# Nanobody variants against a bacterial KTSC domain-containing protein

This site on a bacterial KTSC domain-containing protein mixes charged side chains with aromatic and aliphatic ones across strand and loop. A binder has to cover the nonpolar surface while compensating any polar groups it takes out of water.

Target sequence: MIKRKQIESSILNSIGYDSESEILEIELKKPKQVRQYYNFSKDTWKEFEDTDSKGLYFLKYIKDQYDELRFAKR

Starting nanobody (VHH) sequence: EVQLVESGGGLVQPGGSLRLSCAASGFTFSSYIMSWVRQAPGKGLEWIGRIFKRGTIAYNPSLESLVTISRDNSKNTLYLQMNSLRAEDTATYYCARDTPIQGDSPLDNLDYWGQGTTVTVSS

Backbone model:
């Protein structure tokens, strides 16, 4: 289970990362949905974690760029 | 209409290898996560694993050492390579298409199934 931390964003509620499995987990606000992104490198996670706007980074660099699972809740 | 047709089953000796194929038609194969499932005689369904659109694979941990899943999107074909086969691997093997939204169990996430191909492991 990937632990998420709540963040300040207009579109994301929380983000979390598991470096062993290389899975990014994101909780979206609308739709209210959890998505997992696979083969998400540690370097990309650090860049995402350090960015000023996680929502803009997600839309530009993460959305539709990785193998993905979607869950109604988690 | 969605069609999934498995092939490559047959009789194989213990310790042998076999490659199963699944020919897909009636949908955009490259846009879907695909799974393999098996059912031994008189037993329930056992999910083997899935392969994502871009090639990431998630296996049932109990079977990961025995199988390799691959896909060729240009041929609309899903593959299952099985090695070091044992008598308990005797089963009907199905390919199936994963749904867009995942539920609690991998088996609940499969909306279209092939008719299956039978593998018999016996000396």
């Amino acid at each position: 289970m990937i632990k998420r931390k709540q963040i300040e964003s207009s579109i994301l509620n929380s983000i979390g990362y598991d470096s062993e499995s290389e899975i990014l987990e994101i909780e979206l606000k609308k739709p209210k949905q959890v998505r997992q992104y696979y083969n998400f490198s540690k370097d990309t996670w650090k860049e995402f974690e350090d960015t000023d706007s996680k929502g803009l980074y997600f839309l530009k660099y993460i959305k539709d760029q990785y193998d993905e699972l979607r869950f109604a809740k988690r | 209409e969605v069609q999934l047709v498995e092939s490559g089953g047959g009789l194989v000796q213990p310790g042998g290898s076999l490659r199963l194929s699944c020919a897909a038609s009636g949908f955009t194969f490259s846009s879907y996560i695909m799974s393999w499932v098996r059912q031994a005689p008189g037993k329930g369904l056992e999910w083997i694993g899935r392969i994502f659109k871009r090639g990431t694979i998630a296996y049932n941990p109990s079977l990961e050492s025995l199988v390799t899943i691959s896909r060729d999107n240009s041929k609309n074909t899903l593959y299952l390579q099985m090695n070091s086969l044992r008598a308990e691997d005797t089963a009907t093997y199905y390919c199936a298409r994963d749904t867009p939204i995942q539920g609690d169990s991998p088996l609940d996430n499969l909306d279209y199934w092939g008719q299956g191909t039978t593998v018999t492991v016996s000396s």

All structures here were computed, and outcomes reflect predicted interface quality rather than measured affinity. Numbering runs sequentially along each chain, not by an antibody scheme.

In the starting model, the binder's CDR2 loop lay around target Asp67, while CDR3 met target Leu69, Arg70 and Phe71. Each round changed the current lead, initially this starting design, and was compared with it.

## Round 1: G55S

Binder Gly55, in CDR2, hydrogen-bonded through its backbone to target Asp67. Serine was predicted to be tolerated, leaving the lead unchanged. It only grazed Asp67, and binder Thr56 lost its bond to target Asn39. A new backbone bond between binder Pro100 and target Arg70 may have compensated.

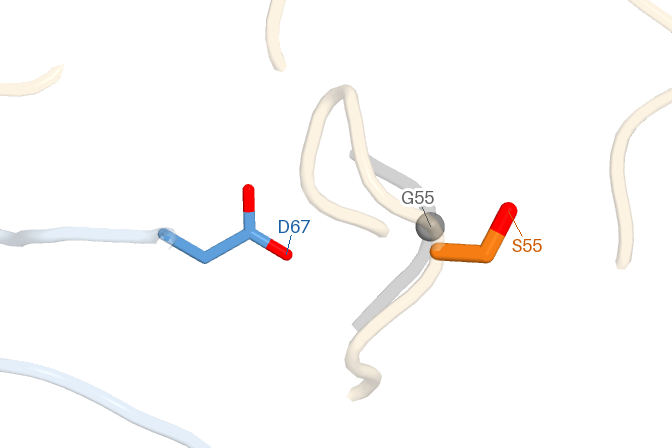
G55S beside target Asp67, with the old residue gray, the new one orange and the target's residues blue. These views use one predicted model apiece and draw its polar contacts as dashes; the discussion ignores those that don't recur across predictions.

## Round 2: I33T

In CDR1, binder Ile33 lightly brushed target Glu68 and Leu69. The variant ranked about the same and was not kept. Thr33 had no persistent contact, and binder Phe52 lost its packing against those two residues. Position 33 appeared peripheral.

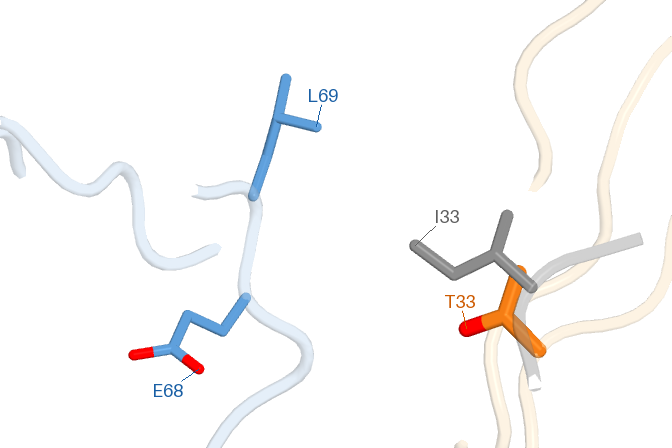
I33T near target Glu68 and Leu69.

## Round 3: F52R/R54Y

Binder Phe52 rested against target Tyr38, Asp67, Glu68 and Leu69. Its CDR2 neighbor Arg54 hydrogen-bonded to target Asp67 and the Asp64 backbone, and lay against Tyr66. The double change ranked far worse. The binder could not be placed reliably, and neither change could be singled out.

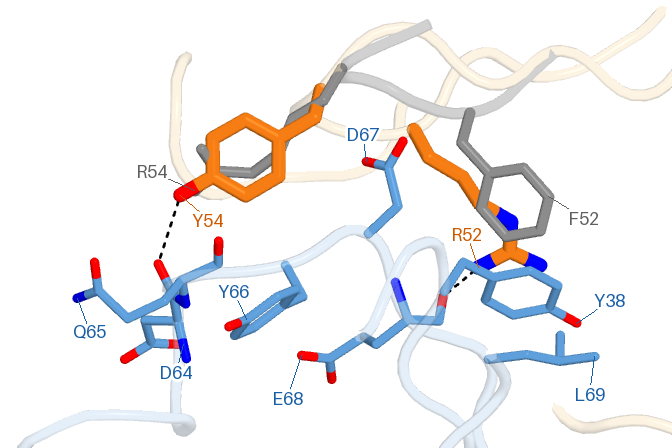
F52R/R54Y with target Tyr38 and Asp64 through Leu69.

## Round 4: T56N/I101Q

Binder Thr56, in CDR2, touched target Tyr38 and hydrogen-bonded to Asn39 and Asp67, while Ile101 in CDR3 leaned on target Arg70. The calculation strongly disfavored the pair. No dependable binding arrangement emerged, so contacts offered no explanation.

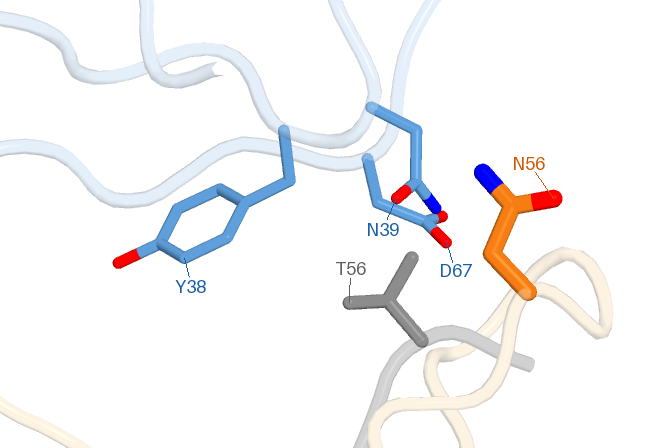
T56N with target Tyr38, Asn39 and Asp67.

## Round 5: T56N

Binder Thr56, beside target Tyr38, Asn39 and Asp67, was now replaced alone. The variant ranked level with the lead and was not kept. Asn56 retained the Tyr38 and Asp67 contacts but lost Asn39, and binder Arg54 gained a salt bridge to Asp67. This suggested that the previous loss came from I101Q, alone or in combination.

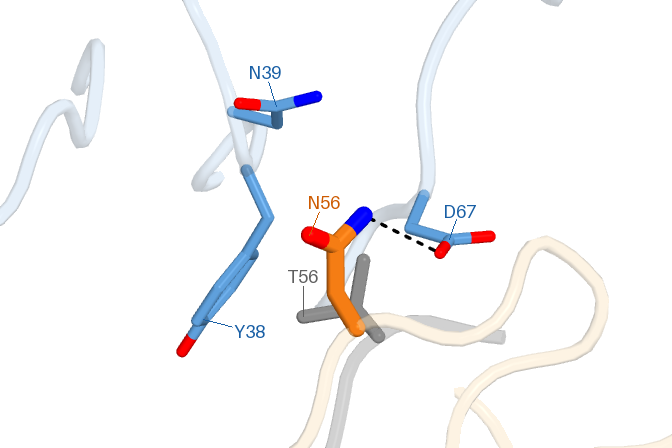
T56N beside target Tyr38, Asn39 and Asp67.

## Round 6: G55A

A methyl group was added at binder Gly55, whose backbone bonded to target Asp67. The calculation was indifferent, and the lead stood. Ala55 lost that bond, while binder Pro100 again paired with the target Arg70 backbone, possibly offsetting the loss.

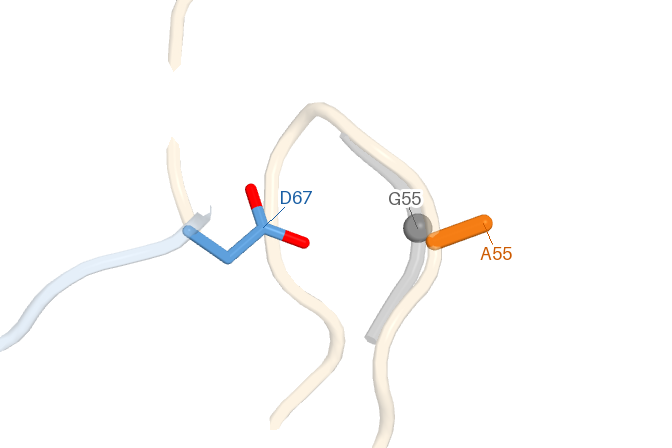
G55A next to target Asp67.

## Round 7: R54N/G55N

Asparagine replaced both binder Arg54, which contacted target Asp64, Tyr66 and Asp67, and binder Gly55, another Asp67 partner. The variant underperformed severely in silico, and its placement was uncertain. Both variants lacking Arg54 had fared poorly, hinting that its long, cationic side chain suited this acidic loop, although it was never changed alone.

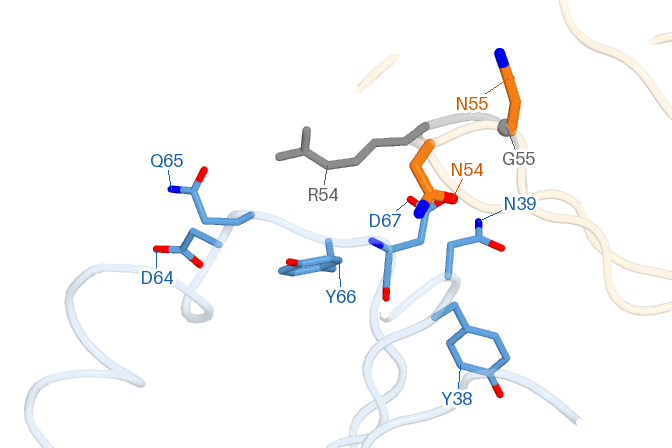
R54N/G55N laid onto the earlier design's pose, with target Tyr38, Asn39 and Asp64 through Asp67.

## Round 8: Q102V

Binder Gln102, in CDR3, lay against target Leu69 and Phe71 and paired backbone to backbone with Arg70. Valine was predicted to be tolerated but was not carried forward. It preserved all these contacts, consistent with an interaction that did not need the side-chain amide.

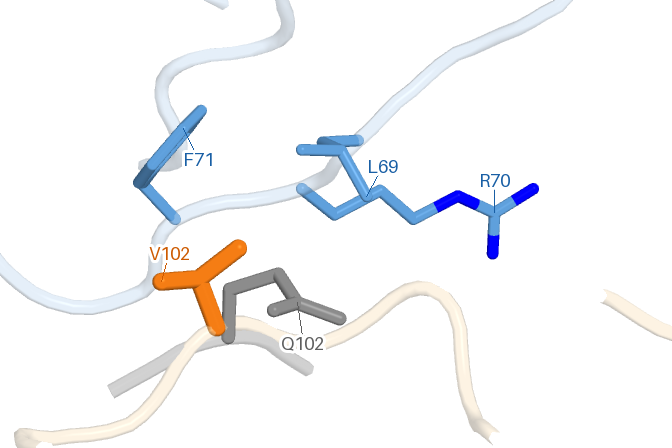
Q102V with target Leu69, Arg70 and Phe71.

## Round 9: G55R

Binder Gly55, backbone-bonded to target Asp67, became arginine. The ranking hardly moved, and the lead stayed. Despite its opposite charge, Arg55 only skimmed Asp67. As with serine and alanine, the side chain seemed to contribute little.

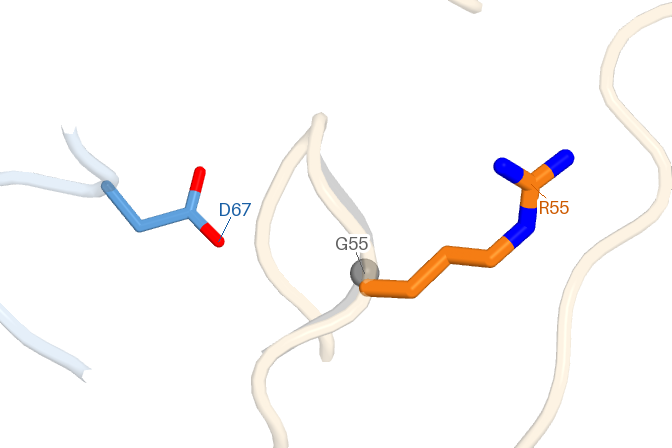
G55R near target Asp67.

## Round 10: T56Y

Tyrosine replaced binder Thr56, which touched target Tyr38 and hydrogen-bonded to Asn39 and Asp67. The variant was predicted to bind much more tightly and became the current lead.

Tyr56 gave up threonine's side-chain hydrogen bonds, keeping the packing against Tyr38 and Asp67 and the backbone bond to Asp67. Binder Arg54, Pro100 and Gln102 gained bonds to the backbones of target Tyr66, Arg70 and Ala72, respectively. The broad ring probably covered this patch better and may have helped seat both loops.

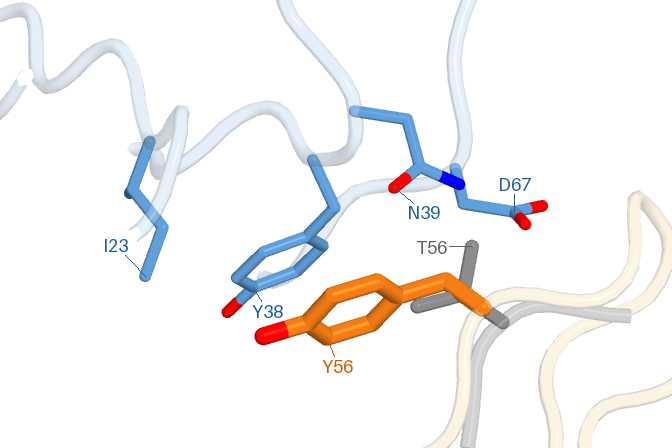
T56Y among target Ile23, Tyr38, Asn39 and Asp67.

## Round 11: A58M

Binder Ala58, in CDR2, had no lasting target contact. Methionine outperformed it in silico and joined T56Y in the lead. Met58 reached target Tyr38 and Leu69, and binder Tyr56 now also touched target Asn39. The added nonpolar packing apparently outweighed lost contacts with target Glu68 and Ala72.

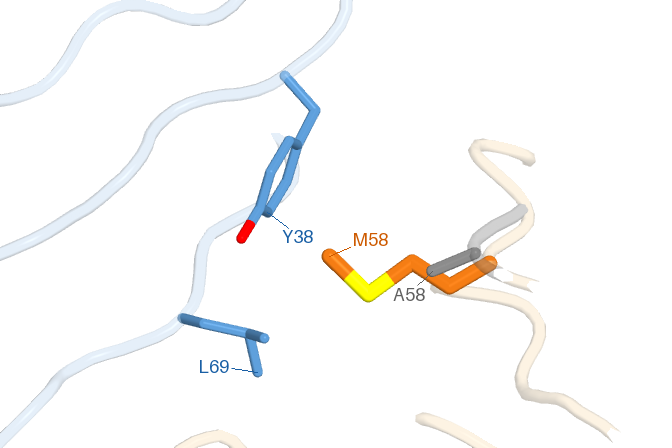
A58M with target Tyr38 and Leu69.

## Round 12: Y56Q

Binder Tyr56, covering target Tyr38, Asn39 and Asp67, became glutamine. The change was predicted to be highly damaging. Gln56 still contacted Tyr38 and Asp67, backbone bond included, but missed Asn39. Like threonine and asparagine, it lacked the flat aromatic surface that this patch seemed to reward.

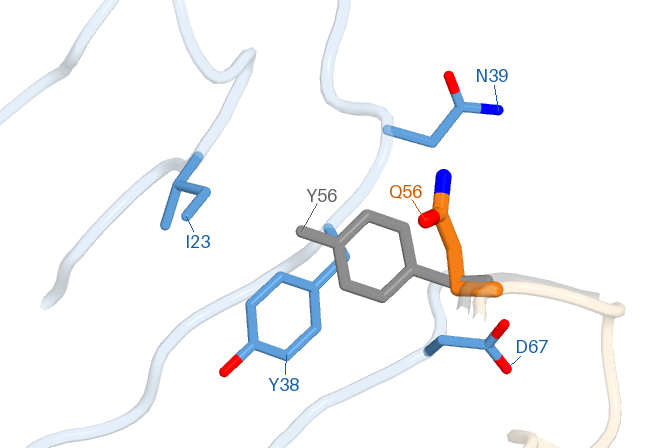
Y56Q among target Ile23, Tyr38, Asn39 and Asp67.

## Round 13: F52L/P100Q

Binder Phe52 touched target Tyr38, Asp67 and Leu69, while Pro100 in CDR3 paired with the target Arg70 backbone. Together the changes ranked worse. Leu52 kept the same partners, and Gln100 kept the pairing while adding hydrogen bonds to target Glu68. The contacts did not explain the decline.

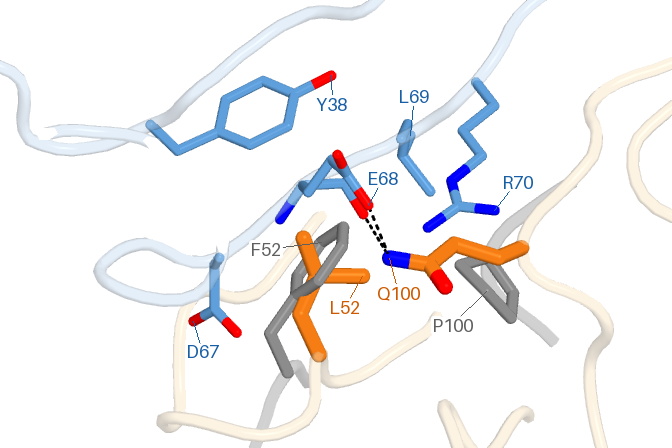
F52L/P100Q with target Tyr38 and Asp67 through Arg70.

## Round 14: M58V

Binder Met58 spanned target Tyr38 and Leu69. With valine there, the nanobody was predicted to bind more weakly. Val58 made no sustained contact, although binder Phe52 and Gln102 regained some. Valine, like alanine, was probably too short to reach.

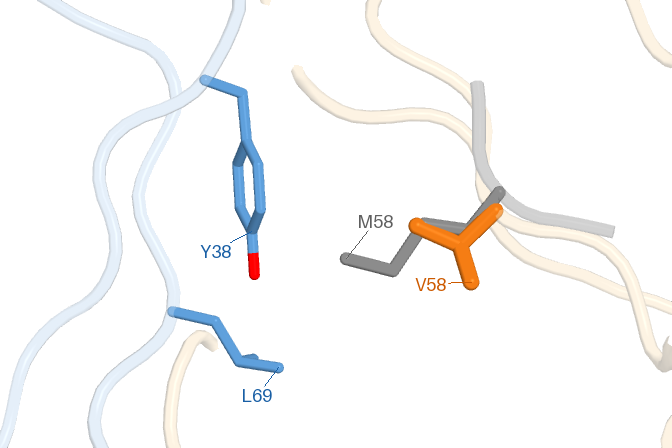
M58V near target Tyr38 and Leu69.

## Round 15: K53S/Q102D

Binder Lys53, in CDR2, grazed target Asp67, and binder Gln102 touched target Phe71 and paired with Arg70. The calculation disfavored the combination. Ser53 hydrogen-bonded to Asp67 and Asp102 to the target Ala72 backbone, but binder positions 100 and 102 both lost their backbone bonds to Arg70. That unpairing may have outweighed the gains.

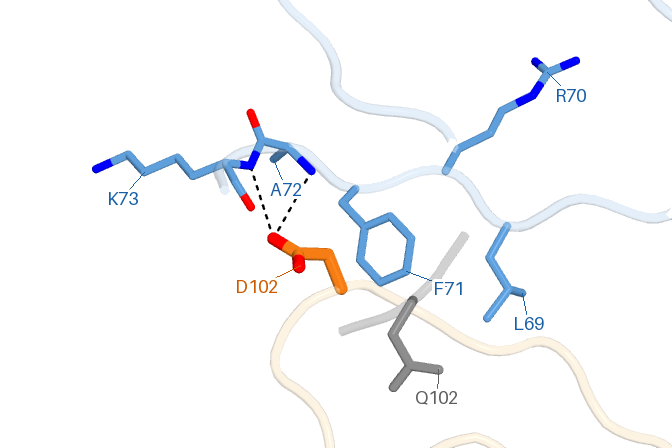
Q102D alongside target Leu69 through Lys73.

## Round 16: Y56K/T99S

Binder Tyr56 sat against target Tyr38, Asn39 and Asp67, while Thr99 in CDR3 scarcely reached target Leu69. This variant ranked far worse. Lys56 retained Tyr38 and Asp67 but lost Asn39, and Ser99 had no stable partner. Given Y56Q, losing the ring was the likelier cause, though T99S was not tested alone.

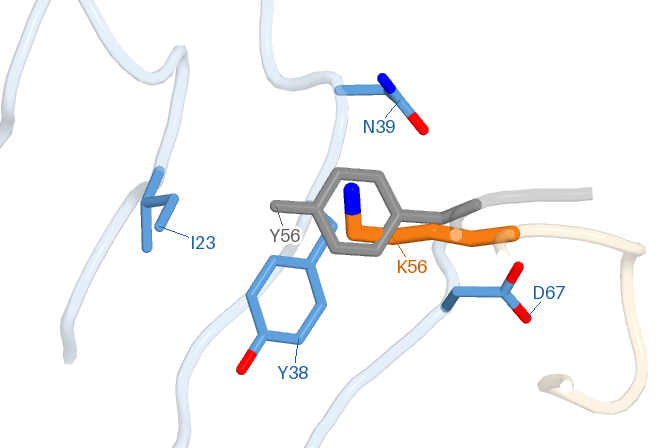
Y56K with target Ile23, Tyr38, Asn39 and Asp67.

## Round 17: P100G/G103Y

In CDR3, binder Pro100 bonded to the target Arg70 backbone, and binder Gly103 made no consistent contact. The pair was predicted to be advantageous and entered the lead. Gly100 kept the backbone bond, Tyr103 settled against target Ala72, and binder Gln102 regained its bond to Ala72. Greater loop freedom, the added ring or both may have helped.

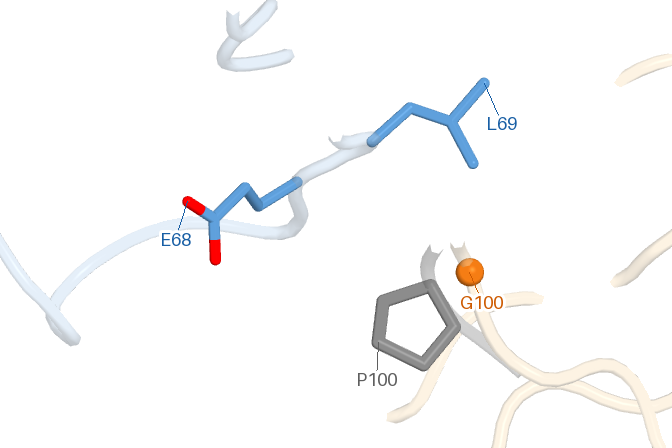
P100G near target Glu68 and Leu69.

## T56Y/A58M/P100G/G103Y

The best design overall carried these four changes and ranked far better than the start, with a confidently modelled interface.

Final sequence: EVQLVESGGGLVQPGGSLRLSCAASGFTFSSYIMSWVRQAPGKGLEWIGRIFKRGYIMYNPSLESLVTISRDNSKNTLYLQMNSLRAEDTATYYCARDTGIQYDSPLDNLDYWGQGTTVTVSS

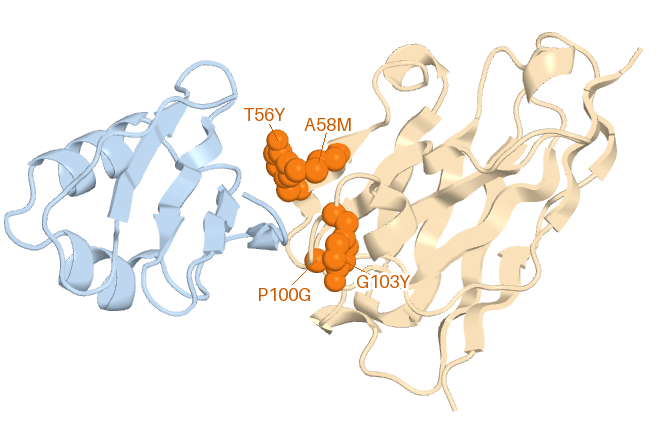
The final complex, with the target pale blue, the binder pale orange and side chains that differ from the start as orange spheres.

## What this target wants from a binder

The predictions favored aromatic and nonpolar cover around target Tyr38 and Leu69. In the binder, that meant tyrosine at 56 above all, a long hydrophobic side chain such as methionine at 58, and probably phenylalanine at 52. They also supported keeping binder Arg54 against the target loop from Asp64 to Asp67, although positions 52 and 54 were only tested in double changes.

In CDR3, the favored design paired the backbones of Gly100 and Gln102 with target Arg70, with Gln102 also bonding to Ala72. Binder Tyr103 covered target Ala72, and binder Asp104 formed a salt bridge with target Lys73.

The calculations tolerated threonine at binder position 33, valine at 102, and serine, alanine or arginine at 55. They argued against non-aromatic polar residues at 56, short side chains at 58 and, less certainly, glutamine at 101 or changes that unpair CDR3 from target Arg70.